Design review: an antibody Fv against a bacterial RpiB/LacA/LacB isomerase

The target was a bacterial sugar-phosphate isomerase of the RpiB/LacA/LacB family. The site covered a highly charged helix near its C-terminus and the neighbouring loops.

Target sequence: MKIAIGNDHAGVDLKEKVADFLKGKGYEVENVGTDTKESVDYPDIARKVAKLVNDKECEFGIVICGTGIGISIAANKVPGIRCALCHNSFTAKLSRLHNNSNVLSLGARVIGDELALDIVDAYLTTDFEGGRHARRVDKIEEC

Starting Fv: VH: QVQLQHSGGGLEQPGGSLRISCAASGFTAGFYYDSWVRQAPGKGLQWVSTIYNNGTSAHYADSVRGRFTVSRDTSKNMVYLQMNSLRVEDTALYYCVKTQYGKEFWGQGTLVTVSS VL: DIQMTQSPATLSVSPGETVTLSCRASQSIGDDVAWYRHKAGQAPMILVSGASTRHSGAPARFSGSGYGTEFTLTITSLQSEDFAVYYCLQYDGSPETFGQGTKVEVK

The two are predicted to dock like this:
């Protein structure tokens, strides 16, 4: 399974920790974020991650900015992307279980490293429930 | 006009394997999901499986779990059903169903017969 | 698994009559029910989903209702193509499950 990861300048350190965690779990990682703390525009990063997910080159994406909010908004403007901003494992699990989310957003200035890894693990190991939720996701995608 | 074309099917012995498939033409790109529904002779409809993503979100009826695997190639609008460890009870007409934006598109079905 | 029980098993009626088919769920499923008509030799056709939302390809004579555990499909002024088997389907949870069917046949 291949995971796209993208970050702005606020997310460099967290992206490195998440990428190492993913590789340690046997995931392939496609990094399209910045590796330096020079300022970058998070909407450009969001679009790169979104393209990899929409093109089926990556199964899921992870996007990181300071709060996770701006990059999640930018990702959700791309048709076919269902980005969930999750700052706990409960919402990470439910975003997969109920919403079939395909991109996870994290705020590097909001959560610590160990919580972020717990969120990522819960997100990637939770399967979509289907049923009534599939029909609701279908309505989200129609818009 | 959307059309679903079945392929595969036929006769197999208990314990054997078959792969059936379904292709769409005229189908609009975008989000959709694929289901398999079967009807055994003289019986009602049974949902068999649904796949939402490229294989990581697949659900199965209890009677086929561990024996059948659903997969898809979204670039070709194809869905596949790999049927292993076949039983006589798996004898049925198998329909593929593609669901997009509240619309359901059904194939004509392909017959799978499992007998000694 | 959520079980769907349909009644009656068979319904003998004349063209032009109004009929009501019933479906009961083994647990509350909100409005997560679809209804299908299955004519011999053809693929099934979805008529209703969300318990009461008629699909655009379904004739206006079909209407559904219900919530929780009890659901109905009403067919007004039966036409010749309506003599078929009807199934309810729950999609509240996975796996999705059909009822056993109601056969509507000519008297």
């Amino acid at each position: 399974m291949k995971i796209a990861i993208g970050n702005d300048h606020a997310g460099v350190d967290l992206k490195e920790k998440v990428a190492d965690f993913l590789k340690g779990k046997g995931y392939e990682v496609e990094n399209v974020g910045t590796d330096t703390k020079e300022s970058v525009d998070y909407p450009d990063i969001a679009r790169k991650v979104a393209k990899l997910v929409n093109d089926k080159e990556c199964e899921f994406g992870i996007v990181i900015c300071g709060t996770g909010i701006g990059i999640s908004i930018a990702a959700n403007k791309v048709p076919g992307i269902r980005c969930a901003l999750c700052h706990n494992s409960f919402t990470a699990k439910l975003s997969r279980l109920h919403n079939n989310s395909n991109v996870l957003s994290l705020g590097a200035r909001v959560i610590g490293d160990e919580l972020a890894l717990d969120i990522v693990d819960a997100y990637l190991t939770t399967d979509f429930e289907g049923g009534r939720h599939a029909r609701r996701v279908d309505k989200i995608e129609e818009c | 006009q959307v059309q679903l074309q079945h392929s595969g099917g036929g006769l197999e012995q208990p314990g054997g394997s078959l792969r059936i498939s379904c292709a769409a033409s005229g189908f609009t790109a975008g989000f959709y999901y694929d289901s398999w529904v079967r009807q055994a002779p003289g019986k009602g409809l049974q949902w068999v499986s649904t796949i939402y993503n490229n294989g990581t979100s697949a659900h199965y009826a209890d009677s086929v779990r561990g024996r059948f695997t659903v997969s898809r190639d979204t670039s070709k609008n194809m869905v596949y059903l790999q049927m292993n460890s076949l039983r006589v009870e798996d004898t049925a007409l198998y329909y593929c169903v593609k669901t997009q934006y509240g619309k359901e598109f059904w194939g004509q079905g392909t017959l799978v017969t499992v007998s000694s | 698994d959520i079980q769907m029980t349909q009644s009656p098993a068979t319904l003998s009626v004349s063209p032009g009559e109004t009929v009501t088919l019933s479906c009961r769920a083994s647990q509350s499923i909100g409005d997560d029910v679809a209804w299908y008509r299955h004519k011999a030799g053809q693929a099934p056709m979805i008529l209703v989903s969300g318990a009461s939302t008629r699909h655009s390809g379904a004739p206006a004579r079909f209407s559904g209702s219900g919530y929780g555990t009890e659901f109905t499909l009403t067919i007004t002024s039966l036409q010749s193509e309506d003599f078929a088997v009807y199934y309810c389907l729950q999609y509240d949870g996975s796996p999705e499950t059909f009822g056993q069917g109601t056969k509507v046949e000519v008297k």

All structures and binding effects were model predictions, and experiments might show something different. H: and L: mark the binder's heavy and light chains, and target residues have no prefix. Numbering runs sequentially along each chain. The parent sequence was always the best design so far.

1. The first candidate changed N to I at position H:53 and Y to H at H:101. The asparagine had hydrogen-bonded to N100, while the tyrosine lay against E141 and E142. Computed binding went down, and the parent sequence was kept. H:H101 preserved the contacts, and H:I53 met K56 and bonded to N100 through its backbone. Losing the polar side chain may have mattered.

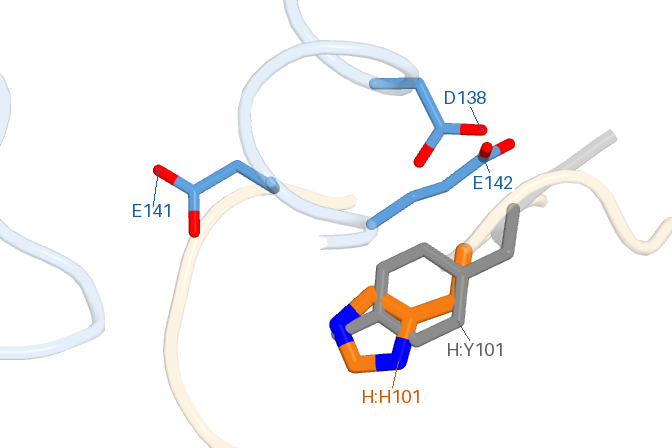
Y to H at H:101, with the old side chain gray, the new one orange and target residues D138, E141 and E142 blue. The close-ups each come from a single predicted structure, whose polar contacts are dashed; the text goes by what most predictions agree on, which may be fewer bonds.

2. This candidate combined Y to F at H:52, Q to Y at H:100 and E to Q at L:96. H:Y52 had rested on F128, G130 and A134 and bonded to the G131 backbone; the others only grazed the target. By the model, it was far less likely to bind. H:F52 kept the packing without the bond, and H:T56 lost its bond to E59, modest changes that did not fully explain the drop.

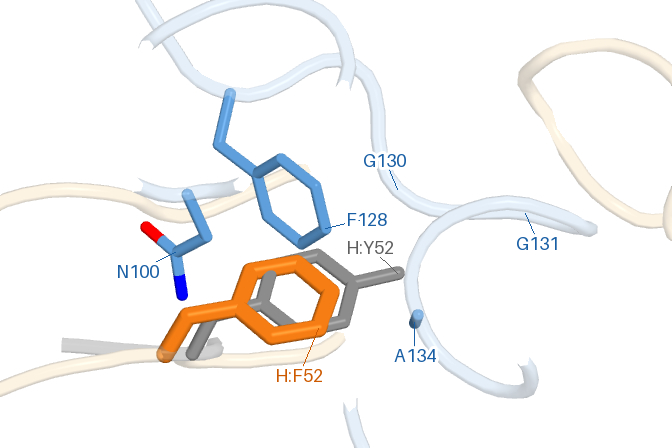
Y to F at H:52, beside F128, G130, G131 and A134.

3. Next came N to Y at H:53, A to G at L:34 and D to E at L:92. H:N53 had bonded to N100, L:A34 had no lasting contact, and L:D92 formed a salt bridge with R132. The set was predicted to destabilize the complex. The bridge survived and H:Y53 reached K56, but the N100 bond and the H:Y52 bond to G131 disappeared, suggesting a disturbed CDR-H2.

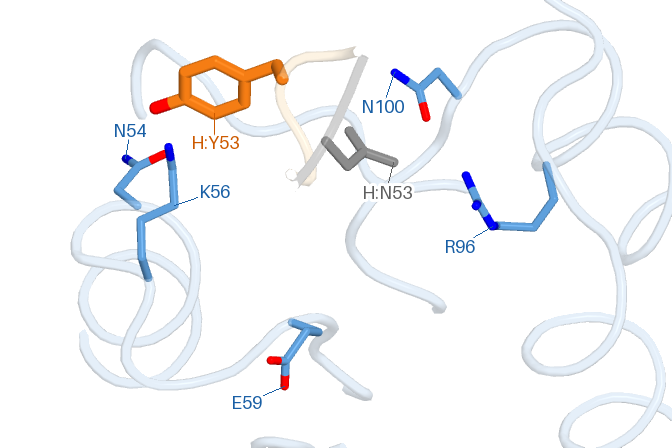
N to Y at H:53, near K56 and N100.

4. The substitutions were Y to K at H:101, Y to A at L:91 and S to R at L:94. H:Y101 had contacted D138, E141 and E142, L:Y91 covered G131, R132 and R135, and L:S94 brushed E129. Computed binding fell. L:R94 gained a bond to the E129 backbone, but H:K101 lost E142 and L:A91 kept only its backbone bond to R132. Removing both rings probably cost useful packing.

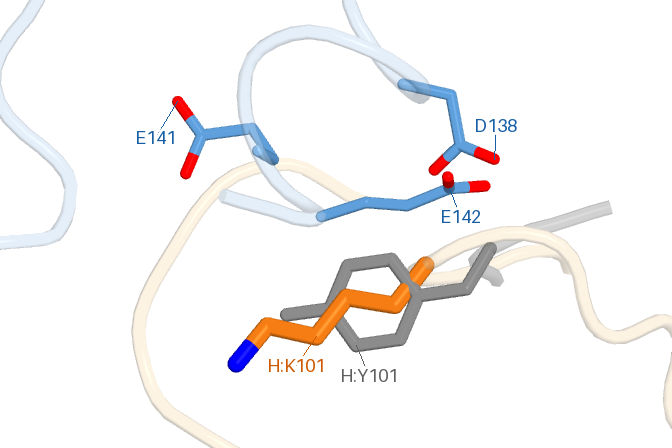
Y to K at H:101, with D138, E141 and E142.

5. F to E at H:31 was paired with N to Q at H:54. The phenylalanine had sat on V137, D138 and E141, while the asparagine scarcely reached K56 and E59. Computed binding went up, and this became the parent sequence. H:E31 formed a salt bridge with R82, although close to the like charge of E141. The longer H:Q54 packed against K56 and bonded to E59 and the C58 backbone. Either substitution could have supplied the gain.

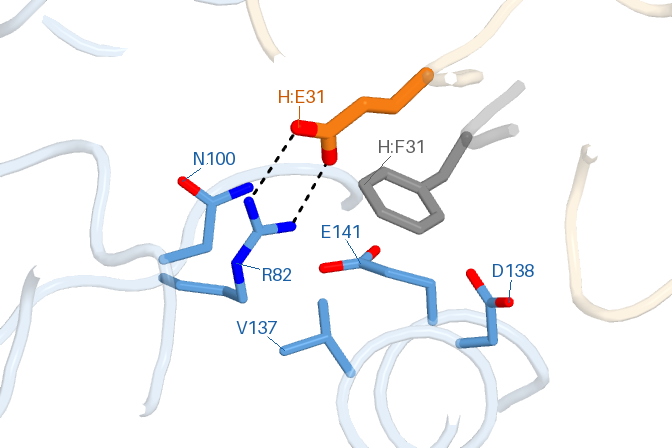
F to E at H:31, among R82, V137, D138 and E141.

6. This candidate carried H to N at H:59, A to R at L:34 and S to T at L:49. The histidine had bonded to the F128 backbone and leaned on E129; the other two skimmed R135. It was predicted to destabilize the complex greatly. None of the new residues held a contact, and R135 exchanged its salt bridge with H:E104 for bridges with L:D31 and L:D32. Both the lost histidine contacts and this rearrangement were plausible causes.

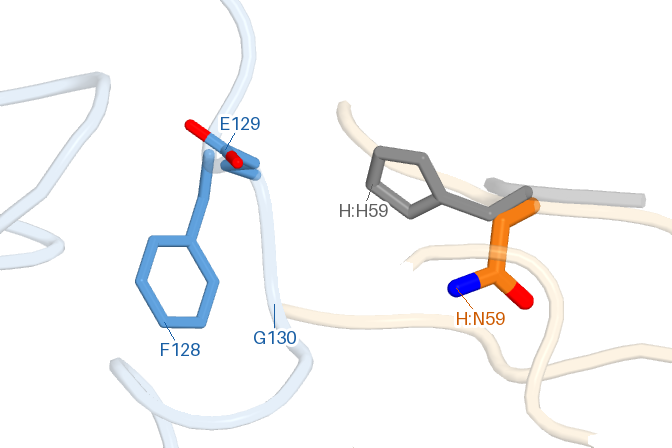
H to N at H:59, beside F128, E129 and G130.

7. G to A at H:30, Y to F at H:52 and G to V at H:102 were tried together. H:G30 had no stable contact, H:Y52 bonded to G131, and the H:G102 backbone bonded to D138. The model rated this candidate less likely to bind. H:A30 gained a backbone bond to K56 and H:V102 touched D138, perhaps too little to repay the lost bonds to G131 and D138.

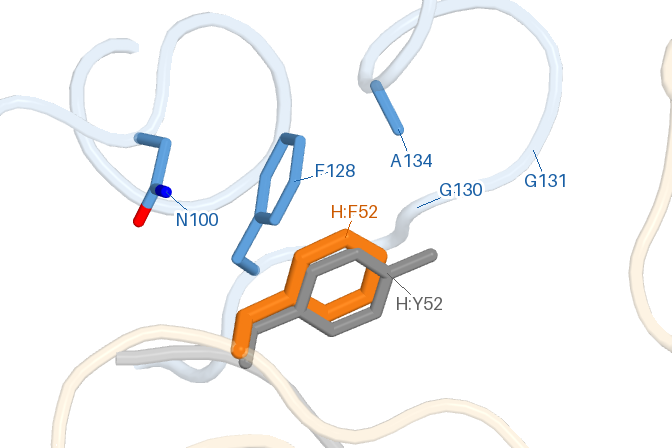
Y to F at H:52, with F128, G131 and A134.

8. The changes were E to Y at H:31, G to P at H:55 and G to L at H:102. H:E31 had paired with R82 near E141, and the glycines offered only the H:102 backbone bond to D138. The set was predicted to stabilize the complex and was carried forward. In a shifted pose, H:Y31 lay on V137 and E141, H:P55 on E59, F60 and N102, and H:L102 on R135, D138 and K139, its backbone bond intact. Added packing and relief of charge repulsion were the likely reasons.

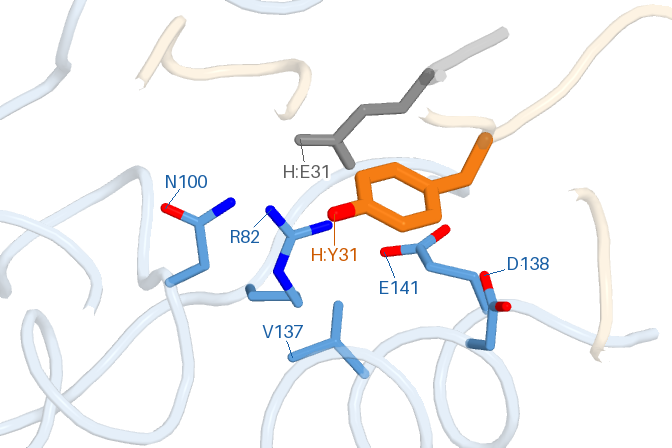
E to Y at H:31, near R82, V137 and E141.

9. This candidate had Y to S at H:32, Y to F at H:52 and Y to N at H:101. H:Y32 had no persistent contact, H:Y52 bonded to G131, and H:Y101 covered E141 and E142. Computed binding was about unchanged, so the parent sequence stayed. H:F52 retained its packing, H:N101 made a backbone bond to D138, and H:L102 reached E142. The H:52 hydroxyl thus appeared dispensable in this setting.

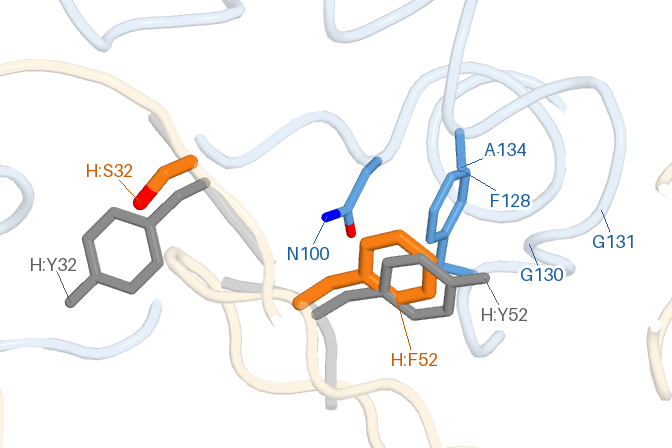
Y to F at H:52 and Y to S at H:32, with F128, G130 and A134.

10. N to D at H:53 came with T to V at H:56 and D to Y at L:92. H:N53 had bonded to K56 and N100, the H:T56 backbone bonded to E59, and L:D92 was salt-bridged to R132. The candidate was more likely to bind, by the model, and became the parent sequence. H:D53 formed a salt bridge with K56, H:V56 kept the backbone bond, and L:Y92 packed against R132 while bonding to it through the backbone. The new charge pair and aromatic packing presumably outweighed the lost bridge.

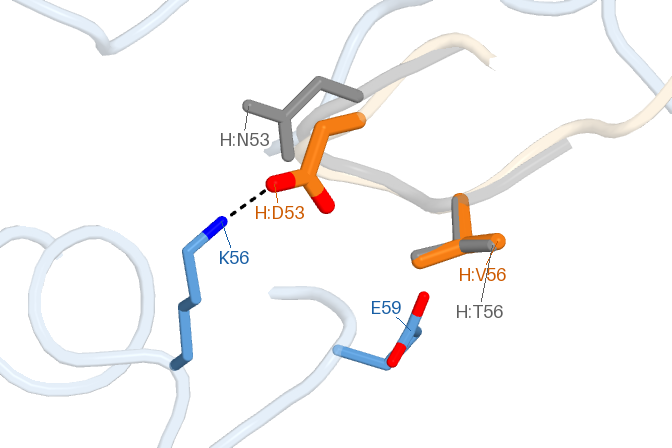
N to D at H:53 and T to V at H:56, beside K56 and E59.

11. The next set was Y to L at H:52, S to Q at H:57 and Y to F at H:101. H:Y52 had spanned F128, G130 and A134, H:S57 bonded to D127, and H:Y101 contacted D138, E141 and E142. Computed binding dropped sharply. H:F101 preserved its contacts, but H:L52 reached only F128 and H:Q57 touched D127 without bonding, which pointed toward the CDR-H2 substitutions.

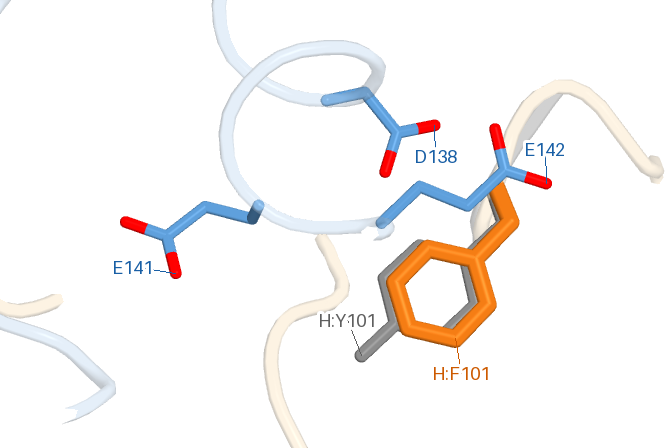
Y to F at H:101, with D138, E141 and E142.

12. S to N was introduced at both H:57 and L:94. The first serine had bonded to D127; the second lightly touched E129 and G131. By the model, binding became much less likely. L:N94 bonded to the E129 backbone, but H:N57 hardly met the target, and the bonds from H:V56 to E59 and L:Y91 to R135 vanished. The larger amide may have fitted poorly beside D127.

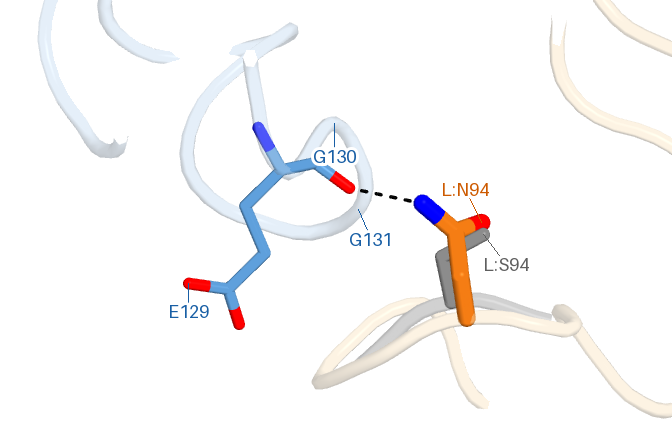
S to N at L:94, near E129, G130 and G131.

13. This candidate changed Y to G at H:52, S to I at H:57 and T to S at H:99. These residues had respectively covered the F128 patch, bonded to D127 and grazed D138. Computed binding went down steeply. No reliable pose emerged, so new contacts could not be assigned, though removing both the ring and the serine hydroxyl was a plausible cause.

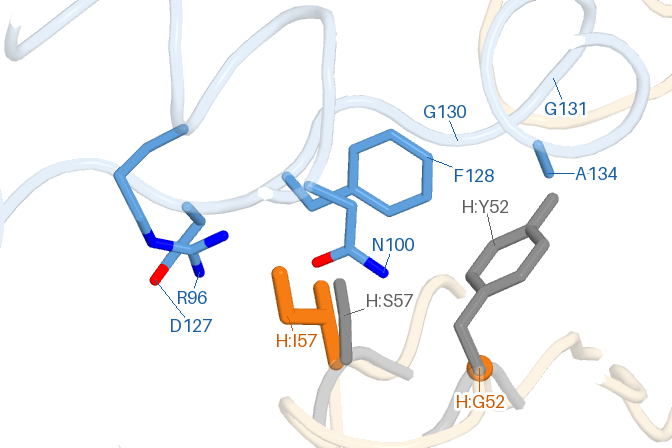
S to I at H:57 and Y to G at H:52, with D127, F128 and A134.

14. S to E at H:57 accompanied Y to F at L:91 and L:92. H:S57 had bonded to D127, both tyrosines lay against R132, and L:Y91 also bonded to R135. The combination was predicted to destabilize the complex. The rings kept their packing, but the R135 bond was lost and H:E57 placed a negative charge beside D127, probably repelling it.

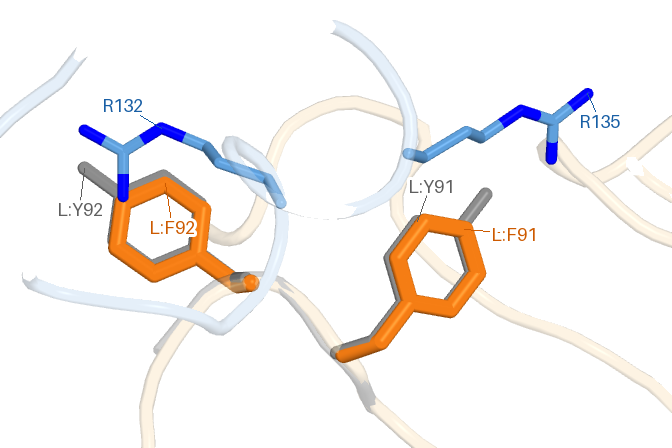
Y to F at L:91 and L:92, beside R132 and R135.

15. The substitutions were L to F at H:102 and Y to S at L:92. The leucine had fitted against R135, D138 and K139, and the tyrosine against R132. Computed binding declined. H:F102 kept the backbone bond but packed only against K139, and L:S92 no longer covered R132. Reduced packing along these long side chains likely accounted for the result.

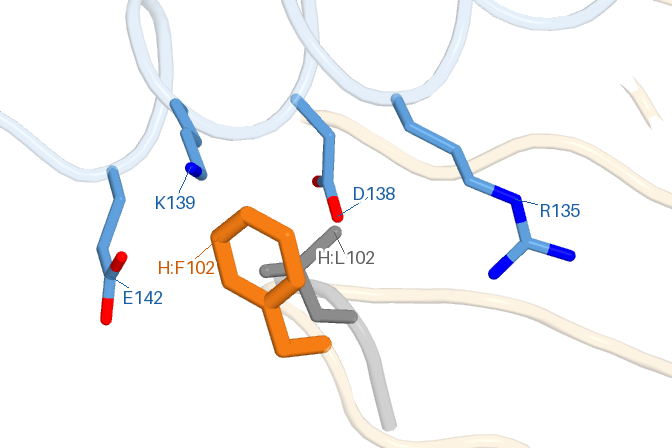
L to F at H:102, among R135, D138 and K139.

16. D to T at H:53, Y to M at H:101 and S to N at L:94 were combined. H:D53 had paired with K56, H:Y101 covered E141 and E142, and L:S94 skirted E129 and G131. The model made this candidate less likely to bind. L:N94 again bonded to the E129 backbone, apparently not enough to offset the lost salt bridge and glutamate packing.

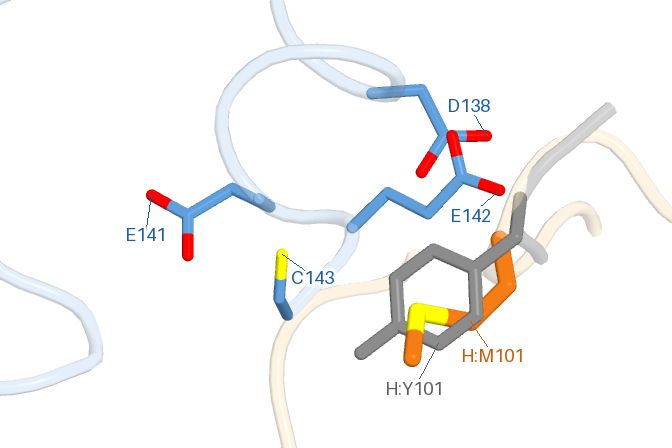
Y to M at H:101, near D138, E141 and E142.

17. This candidate carried Q to G at H:54, Q to R at H:100 and L to R at H:102. H:Q54 had touched V53 and bonded to N54, G80, R82 and N102; H:Q100 brushed D138, and H:L102 lay on R135, D138 and K139. Computed binding went down. H:R102 bridged to E142 but approached the like-charged K139, H:R100 stayed peripheral, and H:G54 held no contact. The lost glutamine network and charge repulsion may both have contributed.

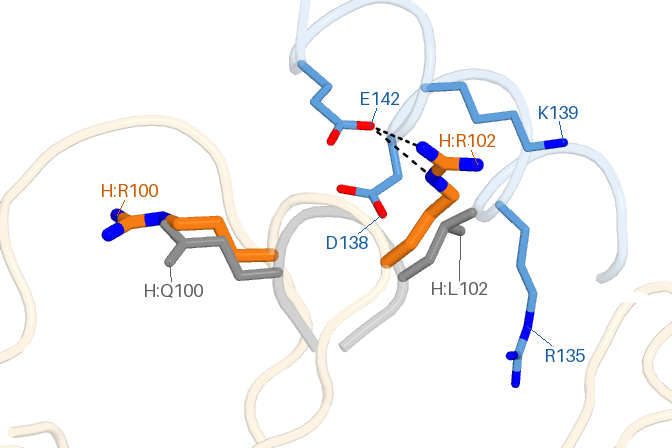
L to R at H:102 and Q to R at H:100, with D138, K139 and E142.

Candidate 10 was the best overall. By the model it was far more likely to bind than the starting Fv, and its interface was predicted with confidence. Built through candidates 5, 8 and 10, it had acquired H:Y31, H:D53, H:Q54, H:P55, H:V56, H:L102 and L:Y92.

Final Fv: VH: QVQLQHSGGGLEQPGGSLRISCAASGFTAGYYYDSWVRQAPGKGLQWVSTIYDQPVSAHYADSVRGRFTVSRDTSKNMVYLQMNSLRVEDTALYYCVKTQYLKEFWGQGTLVTVSS VL: DIQMTQSPATLSVSPGETVTLSCRASQSIGDDVAWYRHKAGQAPMILVSGASTRHSGAPARFSGSGYGTEFTLTITSLQSEDFAVYYCLQYYGSPETFGQGTKVEVK

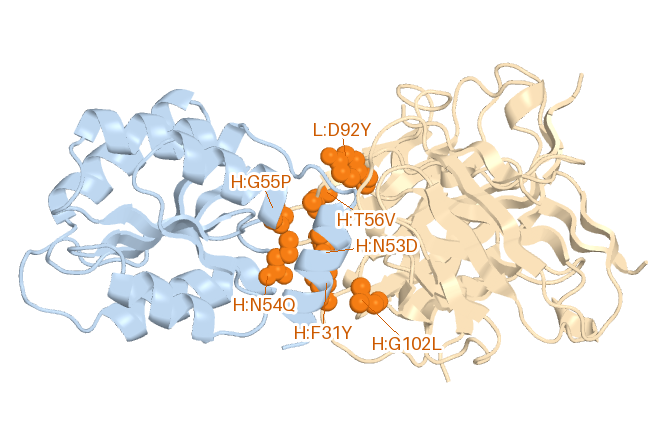
The final complex, with the target pale blue, the binder pale orange and side chains that differ from the start as orange spheres.

The predictions favored a CDR-H2 with an aromatic ring at H:52 over F128, G130 and A134, an acid at H:53 facing K56, a hydrogen-bonding glutamine at H:54 and proline at H:55. They also favored keeping the small serine at H:57 for D127 and histidine at H:59 for F128 and E129. Along the charged helix, they preferred uncharged packing residues: tyrosines at H:31, L:91 and L:92, and leucine at H:102. Tyrosine suited H:101, although one candidate replaced it without a predicted loss.

The predictions argued against removing the H:52 ring, enlarging H:57, shrinking the light-chain aromatics, or placing like charges beside D127 or K139. Because every candidate combined substitutions, these preferences for individual positions remained inferences.